Client: A glutamate on one target helix is ringed by heavy-chain side chains. The target is a carrier domain-containing protein from Myxococcaceae, and the binder is an antibody Fv.

Target: MNTDEVRTRLIEVLREFLPRVAPDEPVEMARPCNEMGLDSMNAINLMLALEGAFEISFPDALLTAETFHSPASLETIVHQLRGAAQ

Starting design: VH: EVQLVESGGGLVKPGGSLRLSCAASGFTFSDYYMHWVRQTPEKRLEWVATINRLGSFSYFPDSVKGRFTISRDNAKNSLYLQMNSLRAEDTAVYYCAREGKDPDGFYFFDMDVWGQGTTVTVSS VL: DIVMTQTPLSLSVTPGQPASISCKSSQRVRQIFGKSFLNWYLQKPGQSPQLLIYYASNRESGVPDRFSGSGSGTDFTLKISRVEAEDVGVYYCMQARPYRYTFGGGTKVEIK

Backbone model:
């Protein structure tokens, strides 16, 4: 899976957790997820959805506000965890 | 009363296609992840698909990935399973099921409500 | 995939006696905040499966307290403290690593 495919899949998963983003509105990769409506409970649900979508496992050390700050920060972590799983 | 009703099962030859439907009532359908689970003639239960609330992403085991598609129409409270390239081993009773969640929206990763099932038989 | 192995395959119980069903996984079941993603279902004769236990030990609404679940890691148990006639059916465990669910092979419970 190339970089563009990772981003596309990430956004497809993310949209249900970003209620302030309209269905046809682009997801801004650098915008804070909390400004797009992500709350702390749904951050855990999002993490688990990403584990399923990318067949990865988030270590406890990465369950931080920094990890869930923006779509870009999540994309970075997904790339790291996919690389480690290979 | 929360209710799920499957339809669309039948007899189909190997290599054929079939579309299953699931009608939901008694709950806010668009708030829930939905699943398809099948039960083989040997009574084994096998998960076959999951779709998120928006229908923006879906999950499949390797055994059906690329052959099955799950979709939903939240305006019609309906869930669908499109099955292509069917094989004899796809013969089963197909259930739709709802993902449970607590009042705070945390997902239970379970299947708290099941339909009655619809039978798919793939036979030459 | 995570393989779920149930024992025994069948169980014949005198009414009022306890029953115990084992479910073992080939890998650790996913756990978040102390909650193991392991569920138990009952399929009564002629019916679809119904949820009994989620998060290894939490009873679904309406499930009698004679049902209890326990375990962690790879080893899980469903206990029925006093089996009643309405408890007859096939019991399935399911691990719920999101979203790659696998079921155990089932344990048939009959009244003797």
């Amino acid at each position: 899976m190339n970089t563009d495919e990772v981003r596309t899949r990430l956004i497809e998963v993310l949209r249900e957790f970003l209620p302030r983003v309209a269905p046809d509105e682009p997801v801004e990769m650098a915008r804070p997820c909390n400004e797009m409506g992500l709350d702390s409970m749904n951050a855990i649900n999002l993490m688990l959805a990403l584990e399923g979508a990318f067949e990865i496992s988030f270590p406890d050390a990465l369950l931080t506000a920094e990890t869930f700050h923006s779509p870009a920060s999540l994309e970075t972590i997904v790339h790291q965890l996919r690389g480690a799983a290979q | 009363e929360v209710q799920l009703v499957e339809s669309g099962g039948g007899l189909v030859k190997p290599g054929g296609s079939l579309r299953l439907s699931c009608a939901a009532s008694g709950f806010t359908f668009s708030d829930y992840y939905m699943h398809w689970v099948r039960q083989t003639p040997e009574k084994r239960l096998e998960w076959v698909a999951t779709i998120n609330r928006l229908g923006s992403f879906s999950y499949f085991p390797d055994s059906v990935k690329g052959r099955f598609t799950i979709s939903r129409d939240n305006a019609k409270n309906s869930l669908y399973l499109q099955m292509n390239s069917l094989r004899a081993e796809d013969t089963a009773v197909y259930y739709c099921a709802r993902e449970g969640k607590d009042p705070d929206g945390f997902y239970f990763f379970d299947m708290d409500v099941w339909g009655q099932g619809t039978t798919v038989t793939v036979s030459s | 995939d995570i393989v779920m192995t149930q024992t025994p395959l069948s169980l014949s119980v005198t009414p009022g006696q306890p029953a115990s069903i084992s479910c073992k996984s080939s890998q650790r079941v996913r756990q978040i905040f102390g909650k193991s993603f392991l569920n138990w279902y009952l399929q009564k004769p002629g019916q679809s499966p119904q949820l009994l236990i989620y998060y290894a030990s939490n009873r679904e609404s309406g499930v009698p307290d004679r049902f209890s679940g326990s375990g962690s890691g790879t080893d899980f148990t469903l206990k029925i403290s006093r089996v009643e006639a309405e408890d007859v059916g096939v019991y399935y465990c399911m691990q719920a690593r999101p979203y790659r669910y696998t079921f155990g092979g089932g344990t048939k419970v009959e009244i003797k």

Consultant: That is E16, numbering sequentially along each chain. I label binder residues heavy or light; the others are the target's. Every structure here is modeled, and every effect on binding is an estimate awaiting experiment.

Client: What about heavy F to I at position 106 with light I to W at position 32? The originals touch M41 and I44, and L48, respectively.

Consultant: A large predicted loss, with no reliable bound arrangement. Tryptophan may be too bulky there.

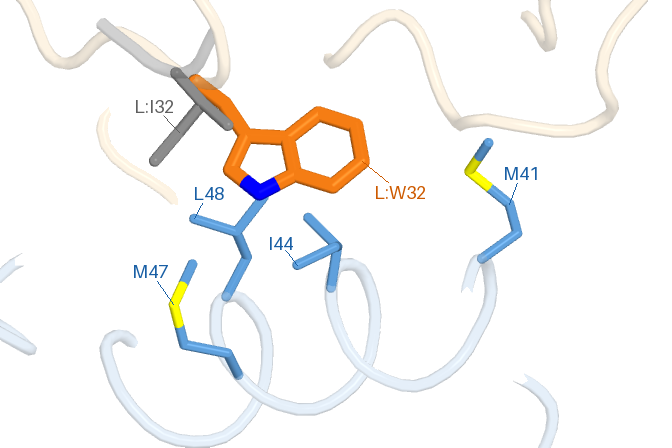
Light I to W at position 32, overlaid on the earlier pose near M41, I44, M47 and L48, with the old side chain gray, the new orange and the target blue. In every panel, a dashed line is a polar contact in that particular model; the discussion ignores those that don't recur across predictions.

Client: And that heavy replacement with light Y to F at position 99, where tyrosine touches A49?

Consultant: A predicted gain, making this the working design. Heavy I106 keeps M41 and I44, light F99 meets G52, and heavy F108 gains contacts. Neither replacement earns sole credit, but tryptophan now looks like the earlier problem.

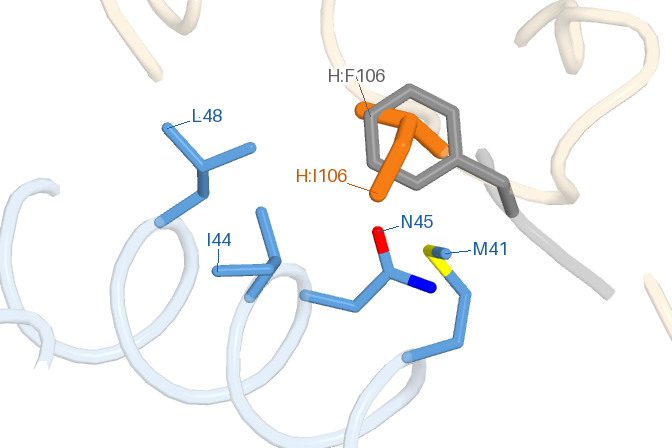
Heavy F to I at position 106, beside M41, I44, N45 and L48.

Client: Heavy F to S at position 108? The ring lies against N45, L48 and A49.

Consultant: No predicted change, so it is not kept. Serine loses those contacts, perhaps offset as heavy Y107 hydrogen-bonds to E16 and heavy F109 reaches L48.

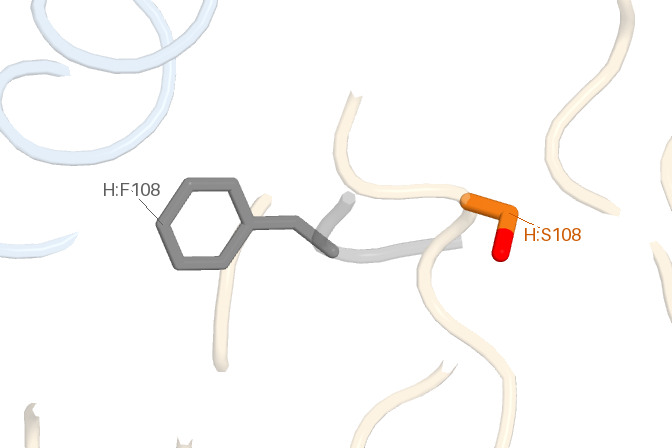
Heavy F to S at position 108, with the old binder overlaid on the new pose.

Client: Heavy Y to V at position 59, with light F to H at position 37? The tyrosine covers G52 and A53, the phenylalanine L48.

Consultant: The pair is predicted to be tolerated, but is not adopted. Valine only grazes the target and histidine loses contact; new contacts with E12 and R15 may compensate.

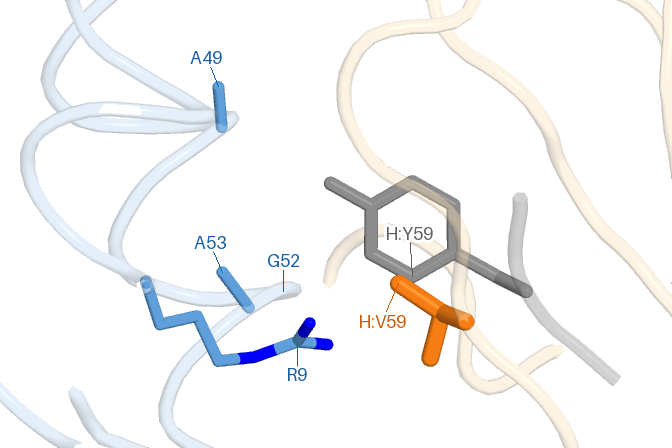
Heavy Y to V at position 59, near R9, A49, G52 and A53.

Client: Take heavy D to N at position 104, heavy F to M at position 109 and light I to L at position 32. The aspartate touches M41, the phenylalanine nothing steadily, and the isoleucine brushes I44, M47 and L48.

Consultant: This mutant is expected to be a stronger binder and becomes the working design. Light L32 settles against M47 and L48, while heavy N104 skims M41 and heavy M109 has no lasting contact. Leucine's shape may suit this hydrophobic patch, though its effect is not isolated.

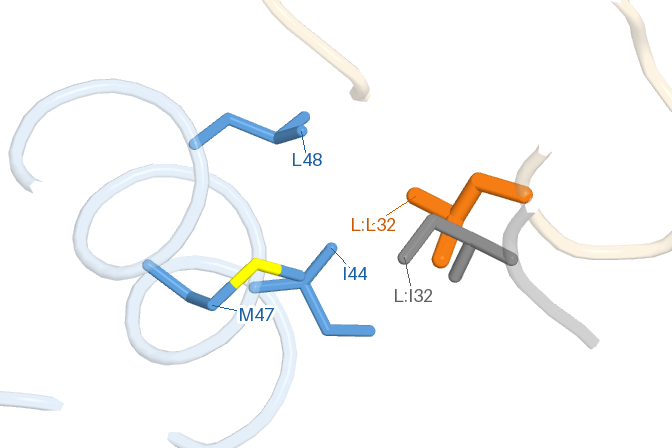
Light I to L at position 32, beside I44, M47 and L48.

Client: Light E to Y at position 60, which has no regular target partner?

Consultant: Computed to be neutral, and left out. Tyrosine finds no partner either.

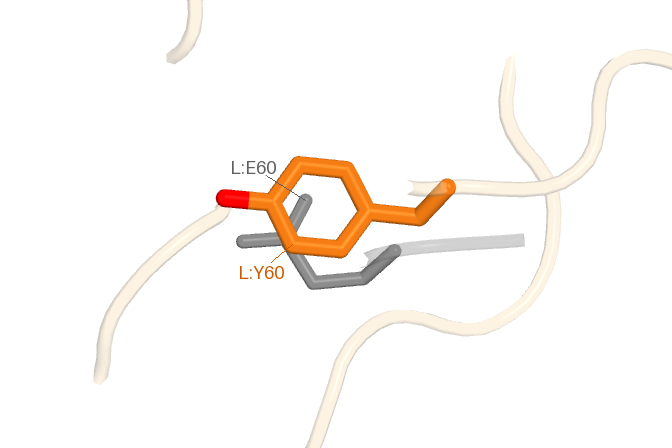
Light E to Y at position 60.

Client: What of heavy F to S at position 108 in this background? The ring still touches N45, L48 and A49.

Consultant: Here it is predicted to be advantageous, and joins the working design. Serine makes no steady contact, but heavy Y107 hydrogen-bonds to E16, heavy M109 reaches L48, and light R30 bonds to the F58 backbone. Removing the ring may let neighbors settle, with a benefit that apparently depends on the intervening replacements.

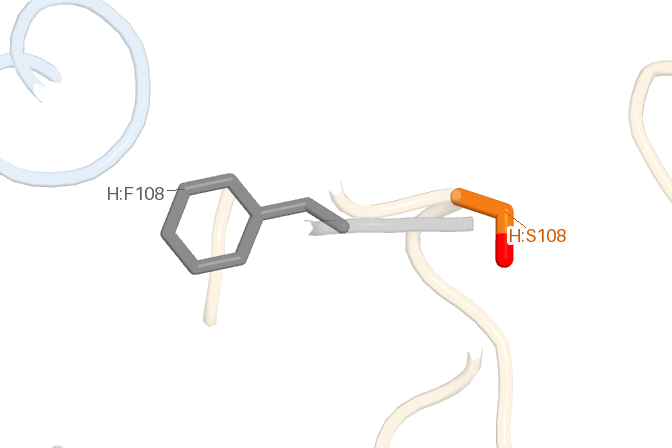
Heavy F to S at position 108, with the previous binder superimposed on the new pose.

Client: Heavy Y to R at position 33 and heavy N to Y at position 52? Both originals hydrogen-bond to E16.

Consultant: That is computed to be strongly unfavorable. Arginine finds no partner, and tyrosine presses against E16, F17 and A49. E16 gains other hydrogen bonds but loses its heavy R53 salt bridge and heavy Y107 bond, suggesting that the geometry of this polar network matters.

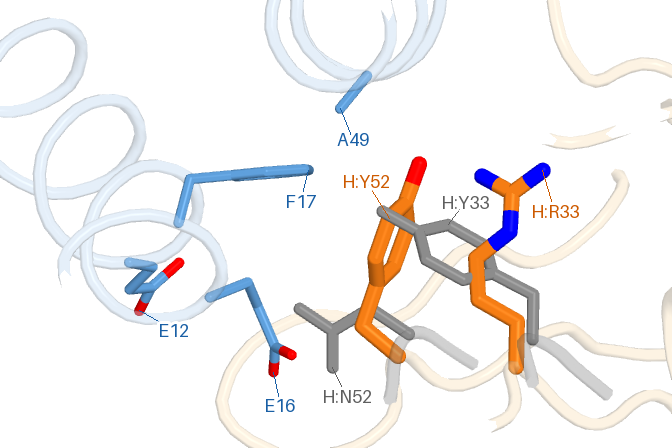
Heavy N to Y at position 52 and Y to R at position 33, near E12, E16, F17 and A49.

Client: Heavy R to K at position 53, with light R to M at position 30? These arginines form salt bridges to E16 and E51, respectively, plus backbone hydrogen bonds.

Consultant: The mutant is expected to be a much weaker binder, and has no dependable pose. Methionine cannot form a salt bridge and lysine offers fewer hydrogen bonds, so either could be responsible.

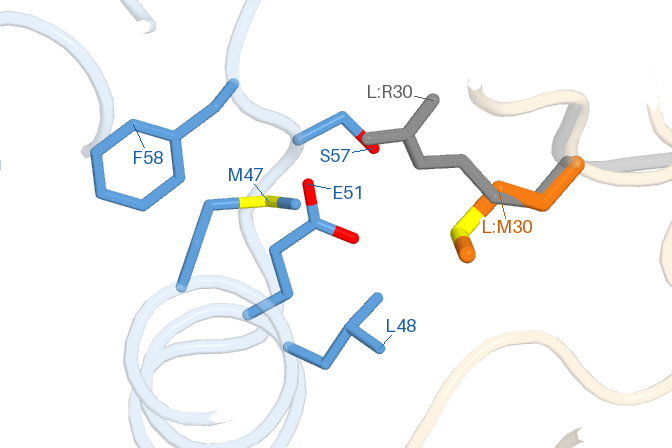
Light R to M at position 30, overlaid on the earlier pose near E51, S57 and F58.

Client: In the light chain, F to L at positions 33 and 37, plus E to A at position 60? The first ring touches I44 and L63, the second L48, and the glutamate nothing steadily.

Consultant: Predicted binding holds level, and the working design stays. Light L33 only brushes L63 and the other two lack stable contacts, so these rings seem dispensable.

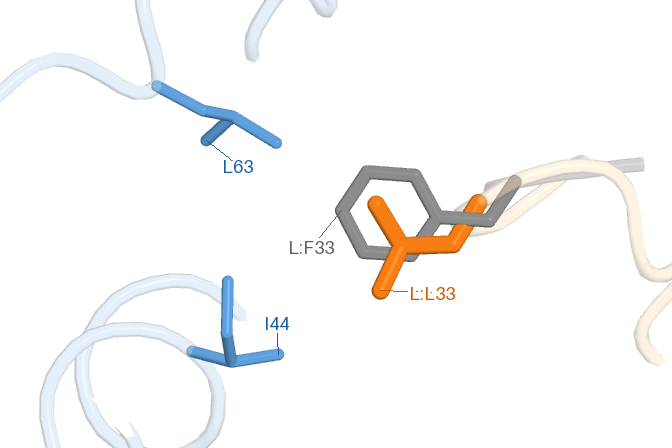
Light F to L at position 33, beside I44 and L63.

Client: Heavy I to L at position 106, which rests on I44?

Consultant: It is predicted to be tolerated, without earning a place. Leucine touches both M41 and I44; either hydrophobic shape appears adequate.

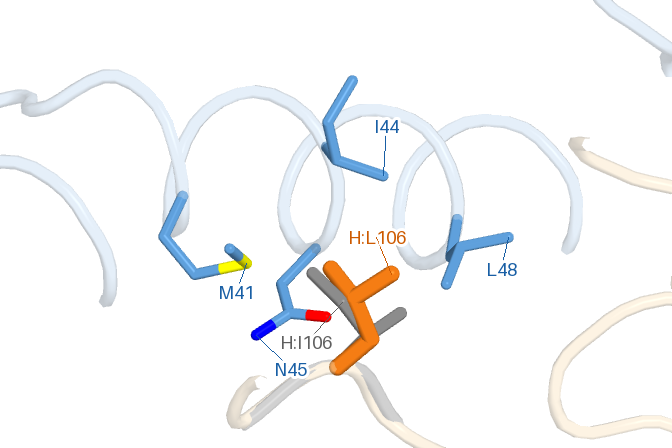
Heavy I to L at position 106, near M41, I44, N45 and L48.

Client: Light F to A at position 33, the ring against I44 and L63?

Consultant: Neither a predicted gain nor a loss, so phenylalanine remains. Alanine loses both contacts while heavy I106 picks up M41, again suggesting the ring adds little.

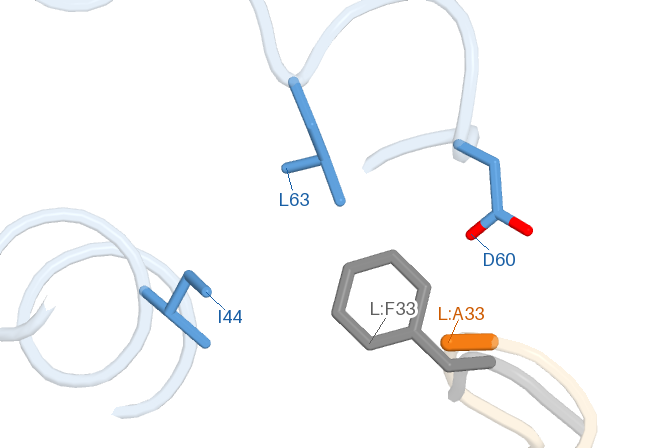
Light F to A at position 33, near I44, D60 and L63.

Client: Light R to M at position 30 with light F to W at position 99? The arginine holds E51 and the F58 backbone; the phenylalanine touches L48 and A49.

Consultant: This is predicted to be severely damaging, and no trustworthy pose emerges. Both mutants lacking light R30 fare badly, which implicates its polar contacts, although tryptophan could also crowd the interface.

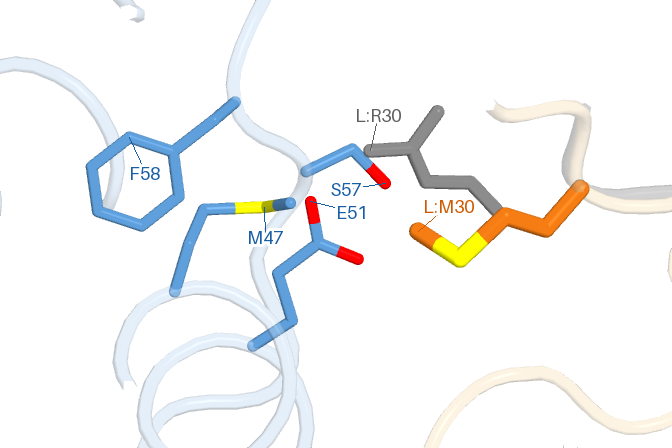
Light R to M at position 30, placed on the earlier pose beside M47, E51, S57 and F58.

Client: Heavy N to F at position 104 and light F to Y at position 33? The asparagine grazes M41; the ring touches I44 and L63.

Consultant: Computed binding is essentially unchanged, and neither is kept. The contacts stay the same, so the added atoms probably find nothing useful.

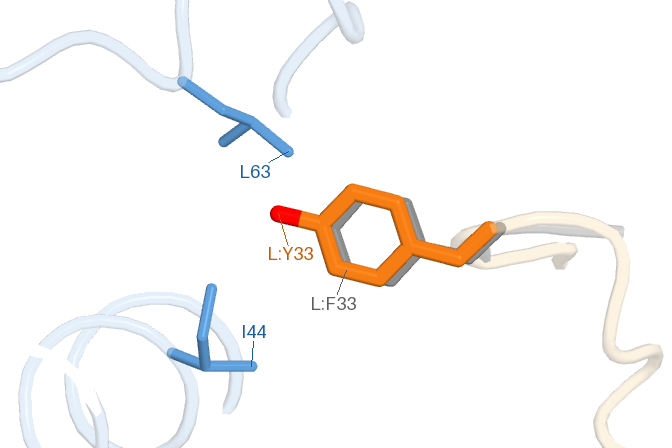
Light F to Y at position 33, beside I44 and L63.

Client: Heavy Y to I at position 33, light V to I at position 29 and light F to L at position 33? The tyrosine bonds to E16, the valine lacks a partner, and the phenylalanine meets I44 and L63.

Consultant: Together they are predicted to be tolerated, but are not carried forward. Neither isoleucine engages the target, and heavy Y107 loses its E16 bond. Backbone hydrogen bonds from light L33 to D60, heavy R53 to E16 and light P98 to G52 may compensate.

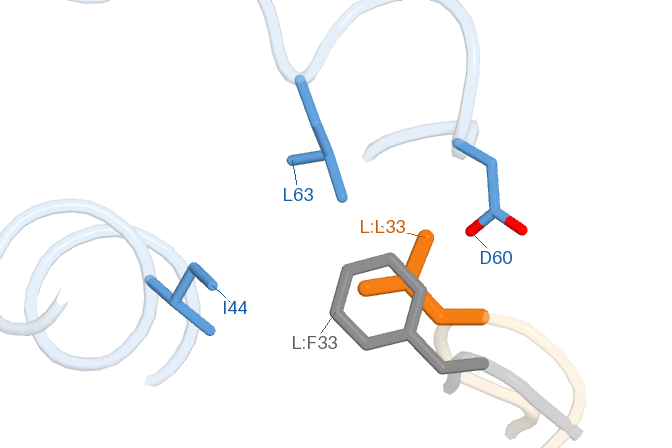
Light F to L at position 33, near I44, D60 and L63.

Client: Heavy R to S at position 53? The arginine salt-bridges E16 and bonds to its backbone.

Consultant: Little predicted difference, so arginine stays. Serine hydrogen-bonds to E16, suggesting that charge is optional here and further implicating light R30 in the earlier paired loss.

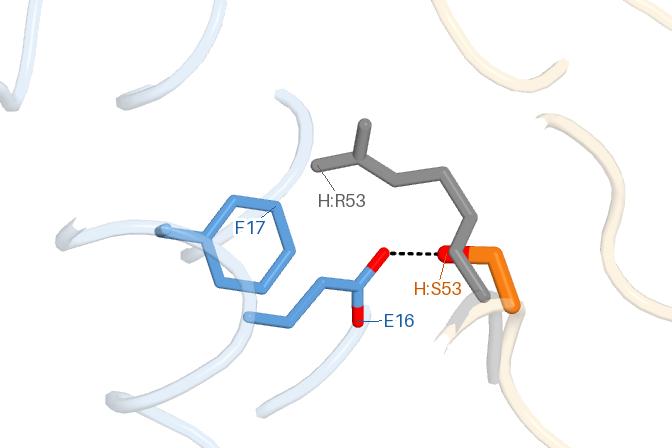
Heavy R to S at position 53, beside E16 and F17.

Client: Which design comes out best overall?

Consultant: The working design, a large predicted gain over the start, with a confidently modeled interface. It carries heavy N104, I106, S108 and M109, and light L32 and F99.

Final design: VH: EVQLVESGGGLVKPGGSLRLSCAASGFTFSDYYMHWVRQTPEKRLEWVATINRLGSFSYFPDSVKGRFTISRDNAKNSLYLQMNSLRAEDTAVYYCAREGKDPNGIYSMDMDVWGQGTTVTVSS VL: DIVMTQTPLSLSVTPGQPASISCKSSQRVRQLFGKSFLNWYLQKPGQSPQLLIYYASNRESGVPDRFSGSGSGTDFTLKISRVEAEDVGVYYCMQARPFRYTFGGGTKVEIK

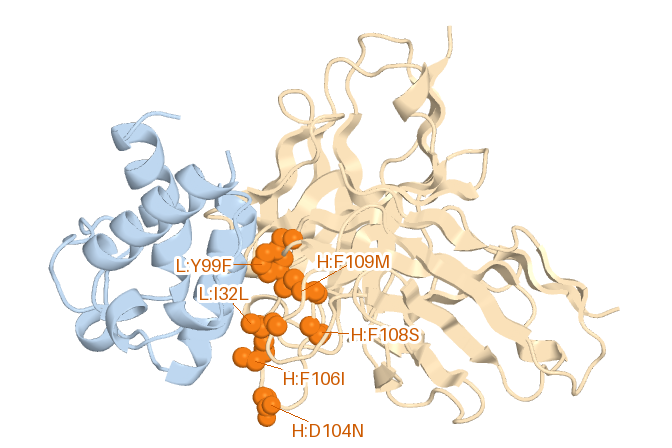
The final complex, with the target pale blue, the binder pale orange and side chains that differ from the start as orange spheres.

Client: So what does this target want?

Consultant: The predictions favor hydrogen-bond donors around E16, here heavy Y33, N52, R53 and Y107, though heavy Y33 and R53 can be replaced. Heavy G105 and Y107 hold N45 through their backbones. The I44, M47 and L48 patch suits moderately sized hydrophobic side chains at heavy 106 and 109 and light 32, with phenylalanine at light 99 and, in that setting, a small residue at heavy 108. Light R30 and R100 answer the acidic E51 and E55, while light 33 is permissive.

The predictions argue against losing light R30, introducing tryptophan at light 32 or 99, or pairing heavy R33 with heavy Y52, though each warning comes from combined replacements.